# Reading a minibinder interface on a Flavobacterium host attachment protein

How does a small protein grip a surface that is already comfortable in water? This site, on a host attachment protein from Flavobacterium, combines β-strand and helix and is rich in polar and charged side chains. A binder must repay the cost of stripping away their water, through well-placed hydrogen bonds or the burial of nonpolar surface.

The target, possibly one domain of the full protein: MKNWKKQTGVWIDSSEAVIITLFDGGENVTEIKSGIYYDDEIDKGASSRYGQEAHHYKYGKQNNNQLDHFLDNVISQVKESDELFIFGPAETKTKLHQKIYDEHLIDYRKLKSVQATNKMTPSEILANVKEFYKN

The starting minibinder, 75 residues long: MEEEKKKKRRRYRIVYRLYDKDTGKPVGYFRVYSSVKNDLETLKSYFKFQLSDYLEKYPNYELEPLKAEEVEEEQ

All structures and outcomes here come from computational prediction, and real binding may differ. Each step mutates the parent sequence, meaning the best design so far, and is judged against it. Mutations always refer to the binder.

## Step 1: V32→Y/K57→P

Q: Does V32→Y/K57→P damage the interface?

A: Yes, predicted binding likely suffers. In the parent sequence, V32 on the binder's second strand rests against target T30, and K57 on its second helix forms a salt bridge with target D72. The variant cannot be placed reliably. Tyrosine may crowd the strand, while proline removes the charge and tends to disrupt helices; either could be responsible.

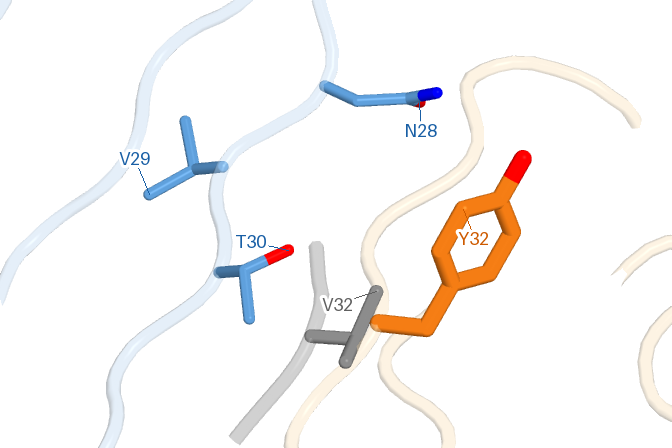
V32→Y, laid onto the earlier pose near target N28, V29 and T30, with the old side chain gray, the new one orange and target residues blue. These views use one predicted model apiece and draw its polar contacts as dashes; only those that persist from model to model count as bonds in the text.

## Step 2: Y54→S

Q: Is the Y54→S variant predicted to bind more strongly?

A: No, it appears to bind more weakly. Binder Y54, on the second helix, lays its ring against target H69, D72 and N73. With serine, the binding mode becomes uncertain, probably because so short a side chain cannot cover that surface.

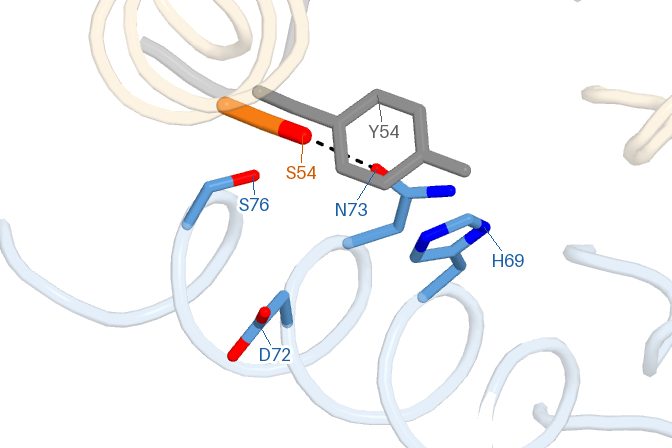
Y54→S with target H69, D72, N73 and S76.

## Step 3: F47→Y/Q50→F

Q: What does F47→Y/Q50→F do to binding?

A: It impairs predicted binding. On the binder's second helix, F47 grazes target T30, and Q50 hydrogen-bonds to target S76 and Q77, using its backbone for the former. No dependable arrangement emerges for the variant. Phenylalanine cannot replace glutamine's side-chain hydrogen bonding, though the added hydroxyl at 47 may also matter.

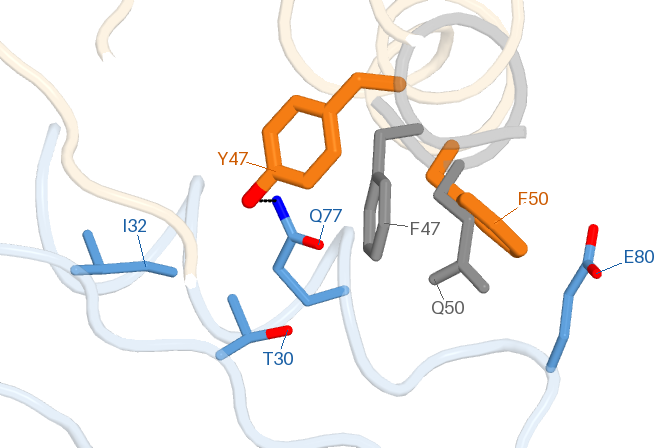
F47→Y/Q50→F with target T30, I32, Q77 and E80.

## Step 4: F30→W/R31→I

Q: Does F30→W/R31→I harm the interface?

A: Yes, modelled binding likely suffers. Binder F30 sits against target I32 and N73, while binder R31 pairs backbone to backbone with target E31, close to the like charge of target K33. Although isoleucine removes that potential repulsion, the variant finds no clear placement. Tryptophan may be too large, but the mutations are confounded.

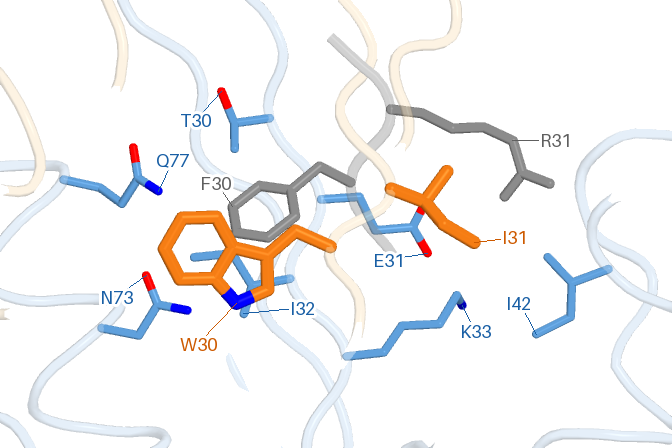
F30→W/R31→I with target T30, E31, I32, K33, I42, N73 and Q77.

## Step 5: F30→D/Y58→L

Q: Is F30→D/Y58→L expected to bind more strongly?

A: No, it appears weaker, and its position on the target is unresolved. Aspartate puts a charge where binder F30 meets nonpolar target I32. Leucine removes the ring of binder Y58, a loop residue that touches target H69 and D72 and hydrogen-bonds to the latter. Both are plausible costs.

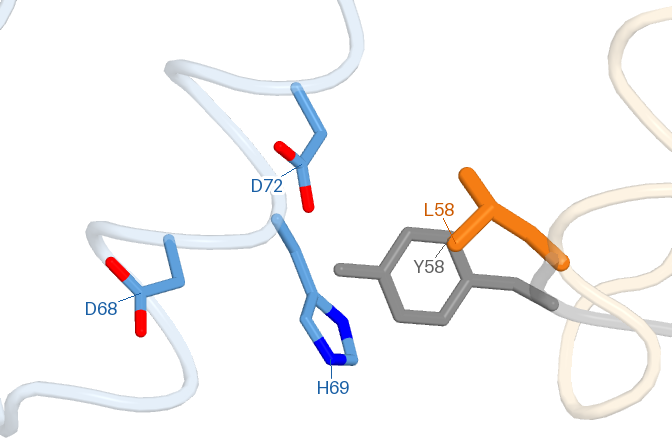
Y58→L, laid onto the earlier pose beside target D68, H69 and D72.

## Step 6: P26→A/S35→E

Q: How does P26→A/S35→E affect binding?

A: It impairs computed binding. Binder P26, in the second strand, has no lasting target contact, while S35, just past that strand, hydrogen-bonds to the backbone of target E27. The variant docks ambiguously. Glutamate may be repelled by target E27, or losing proline may loosen the binder's strand.

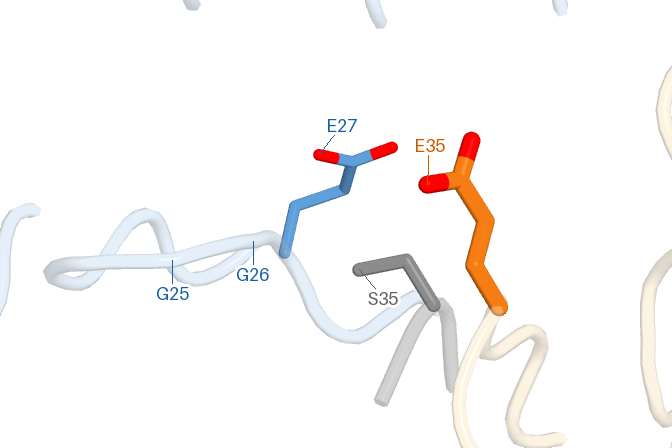
S35→E, laid onto the earlier pose near target G25, G26 and E27.

## Step 7: R31→F

Q: Does R31→F damage the interface?

A: Yes, predicted binding likely suffers, with no trustworthy pose remaining. Phenylalanine could in principle keep the backbone pairing with target E31 and avoid the like charge of target K33, so the old contacts do not explain the loss. Perhaps these charged surroundings suit a polar side chain.

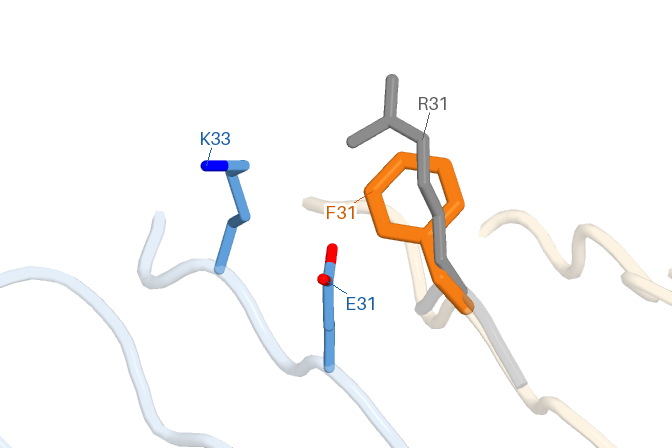
R31→F, laid onto the earlier pose beside target E31 and K33.

## Step 8: Y58→H

Q: Is the Y58→H variant predicted to bind more strongly?

A: No, it appears to bind more weakly and cannot be positioned with confidence. Histidine is aromatic and polar, but shorter than tyrosine. It may be unable to cover target H69 while also hydrogen-bonding to target D72. The parent sequence is still the starting design.

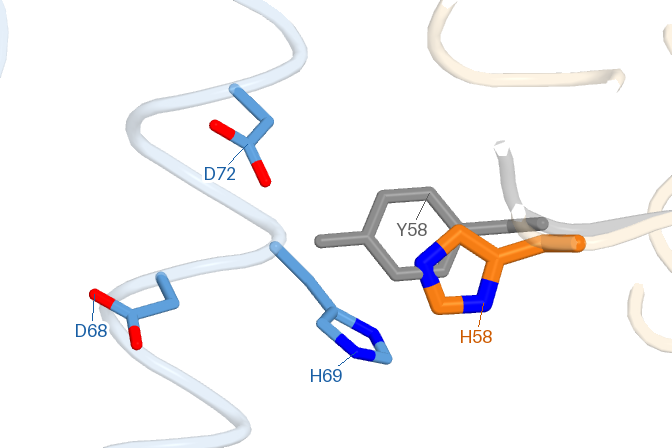
Y58→H, laid onto the earlier pose beside target D68, H69 and D72.

## Step 9: G28→L

Q: What does G28→L do to binding?

A: It greatly enhances predicted binding. Binder G28, in the second strand, only brushes target G35. Leucine reaches target I32, S34, F70 and N73, apparently filling a partly nonpolar space between strand and helix; it also suits a β-strand better than glycine does. Binder Y54 gains a hydrogen bond to the backbone of target H69, while binder K57 loses some close contact with target D72. This variant becomes the parent sequence.

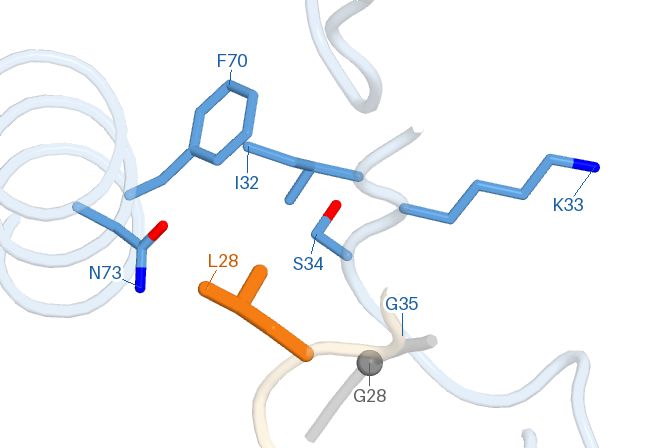
G28→L with target I32, K33, S34, G35, F70 and N73.

## Step 10: F30→H/R31→S/Y54→M

Q: Does F30→H/R31→S/Y54→M harm the interface?

A: Yes, modelled binding likely suffers badly, and the pose becomes unreliable. Histidine is more polar than the phenylalanine lying against target T30, I32 and N73. Serine shortens the side chain opposite target E31, and methionine lacks tyrosine's ring and hydroxyl beside target H69, D72 and N73. Their separate costs are unknown.

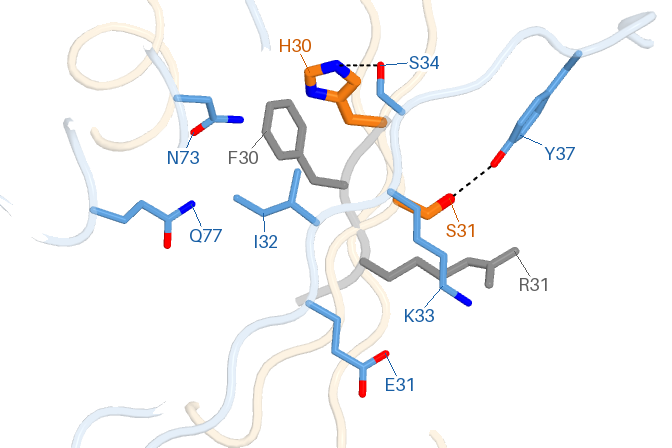
F30→H/R31→S with target E31, I32, K33, S34, Y37, N73 and Q77.

## Step 11: V32→T/Q50→R

Q: Is V32→T/Q50→R expected to bind more strongly?

A: Yes, it appears to bind more strongly. Where valine only skims target V29 and T30, threonine offers a similar shape with a hydroxyl, hydrogen-bonding to T30 and the backbone of V29. Arginine retains glutamine's contacts with target S76 and Q77 and extends hydrogen bonds to target N28 and T30. Both seem suited to this polar patch, so they share the credit and both enter the parent sequence.

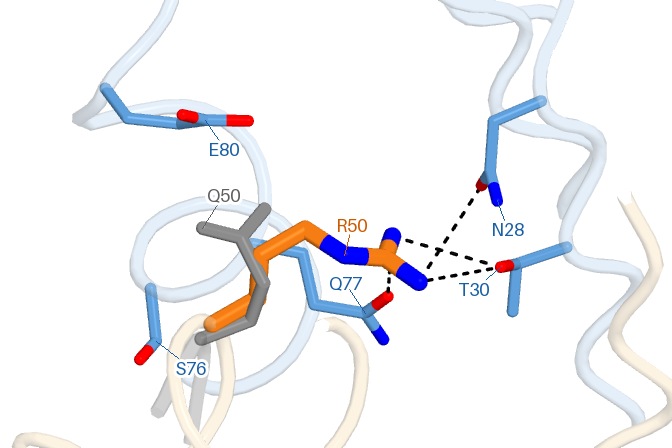
Q50→R with target N28, T30, S76, Q77 and E80.

## Step 12: Y33→E

Q: How does Y33→E affect binding?

A: It leaves predicted binding about unchanged. Binder Y33 pairs with the backbone of target V29, leans on that residue and hydrogen-bonds to target N28 and E31. Glutamate keeps only the backbone pairing, and binder T32 and R50 also lose some hydrogen bonding. The backbone seems to matter most here. The parent sequence keeps tyrosine.

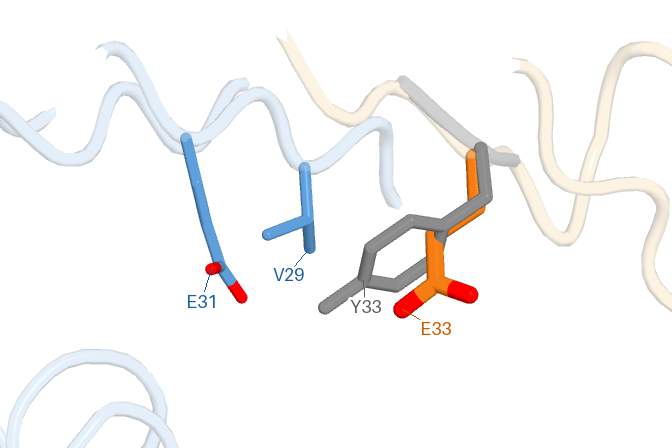
Y33→E with target V29 and E31.

## Step 13: S35→R/F49→Y/Y54→F

Q: Does S35→R/F49→Y/Y54→F damage the interface?

A: Yes, computed binding likely suffers severely. Binder R35 forms a salt bridge with target E27 but gives up serine's bonds to its backbone. On the second helix, Y49 hydrogen-bonds to target E80, which phenylalanine hardly reaches. Binder F54 keeps ring contacts but loses hydrogen bonds to target H69 and S76. The new, probably exposed interactions may not repay these losses.

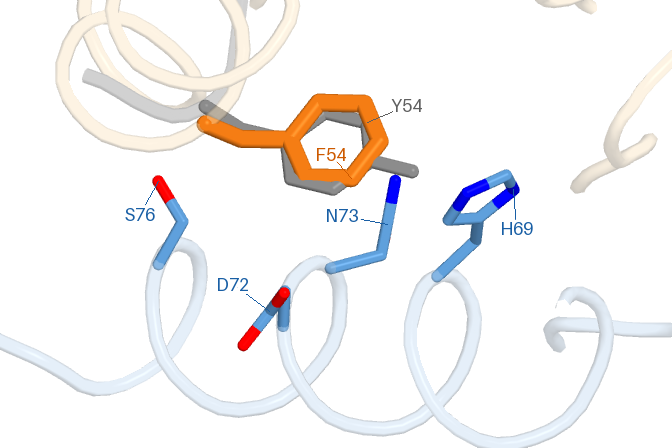
Y54→F with target H69, D72, N73 and S76.

## Step 14: R50→N/L51→Y

Q: Is R50→N/L51→Y predicted to bind more strongly?

A: No, it appears to bind far more weakly. Asparagine touches target E80 but loses arginine's bonds to target N28, T30, S76 and Q77. Tyrosine, replacing a helix leucine that rests on target Q77, hydrogen-bonds to target N73 and Q77. However, the binder shifts, and its L28 leaves target I32, S34 and N73. The larger ring may wedge the surfaces apart.

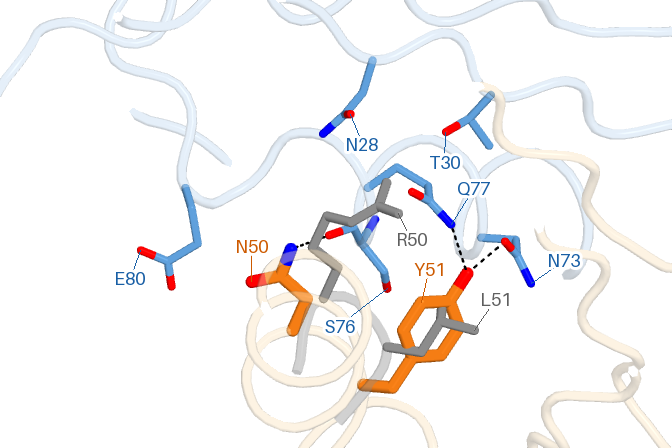
R50→N/L51→Y with target N28, T30, N73, S76, Q77 and E80.

## Step 15: K7→N

Q: What does K7→N do to binding?

A: It leaves modelled binding essentially unchanged. Neither side chain at this position in the binder's first helix stays in contact with the target, and only small rearrangements occur near target G26 and E27. The mutation is not retained.

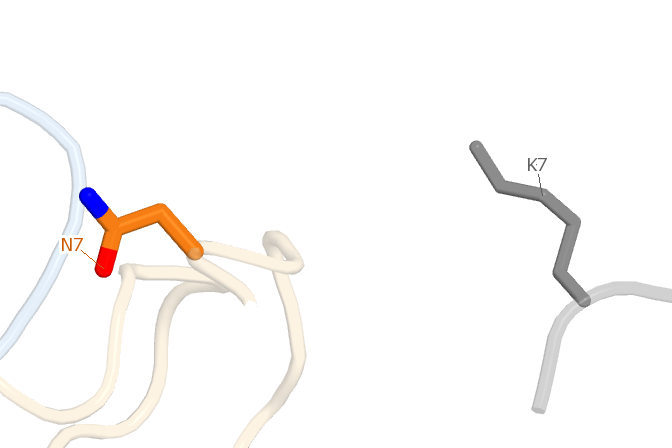
K7→N, with the old binder laid onto the new pose and no target residue near enough to draw.

## Step 16: S35→R/R50→N

Q: Does S35→R/R50→N harm the interface?

A: Yes, predicted binding likely suffers. Binder R35 loses serine's hold on the backbone of target E27, this time without a salt bridge. Binder N50 scarcely reaches target S76 and Q77, presumably being too short for arginine's network. Each mutation has now appeared in two weaker variants, though never alone.

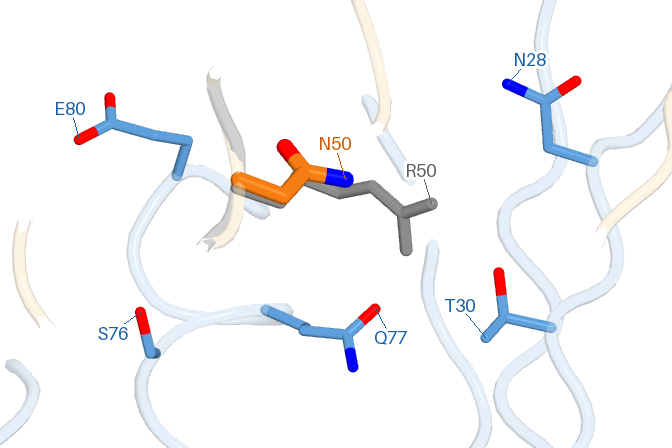
R50→N with target N28, T30, S76, Q77 and E80.

## Step 17: V36→F/L43→Q/E64→T

Q: Is V36→F/L43→Q/E64→T expected to bind more strongly?

A: Yes, it appears to bind more strongly. In the binder's loop, phenylalanine keeps valine's contacts with target F23 and G26 and adds target D24. The mutations at helix position 43 and strand position 64 give up faint contacts with target N28 and R49, respectively. Binder F47 settles against target T30, while binder T32 loses its hydrogen bonds. Broader coverage by the new ring is a plausible but untested explanation. All three mutations join the parent sequence.

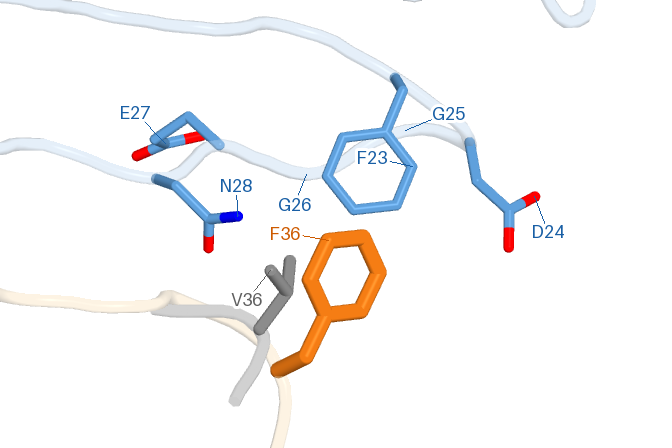
V36→F with target F23, D24, G25, G26, E27 and N28.

## Step 18: T32→L/R50→Q/Y54→F

Q: How does T32→L/R50→Q/Y54→F affect binding?

A: It impairs predicted binding. Binder L32 still touches target T30, and F54 keeps tyrosine's contacts with target D72 and N73 while adding H69. Binder Q50 holds target S76 and Q77 but loses arginine's reach to T30 and E80. Binder F30 and F47 also leave target T30, so weaker support around that residue may contribute.

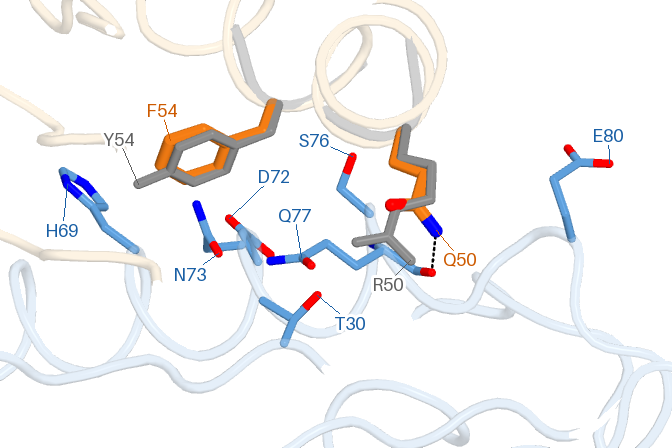
R50→Q/Y54→F with target T30, H69, D72, N73, S76, Q77 and E80.

## What this target wants from a binder

The best design comes from step 17. It carries G28→L/V32→T/V36→F/L43→Q/Q50→R/E64→T and is predicted to bind far better than the start, with a confidently modelled interface.

Its sequence: MEEEKKKKRRRYRIVYRLYDKDTGKPVLYFRTYSSFKNDLETQKSYFKFRLSDYLEKYPNYELTPLKAEEVEEEQ

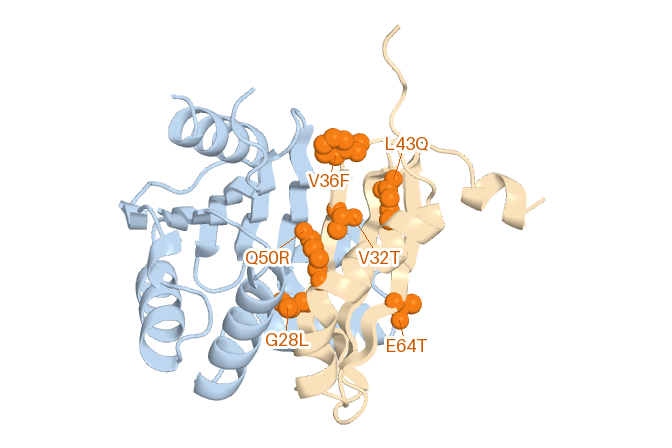
The final complex, with the target pale blue, the binder pale orange and side chains that differ from the start as orange spheres.

The predictions favor a binder strand whose backbone, at positions 27, 29, 31, 33 and 35, pairs with target G35, K33, E31, V29 and E27. Between these positions, they favor leucine at 28, the clearest single gain, and phenylalanine at 30, both against target I32 and N73. Arginine is preferred to phenylalanine at binder 31, where it ends up forming a salt bridge with target E41, while 33 tolerates glutamate.

Evidence from combined mutations points to a compact threonine at binder 32, serine at 35 and an aromatic ring at 36 against target F23. It also favors a long arginine at 50, spanning target T30 and Q77, with leucine beside it at 51.

Along the target helix, the predictions favor tyrosines at binder 54 and 58, covering target H69, D72 and N73 between them. Binder D53 and K57 supply complementary charges to target K79 and D72. The changes to avoid are shrinking those tyrosines, making position 30 polar, and accepting new polar contacts that cost the strand pairing or unseat binder L28.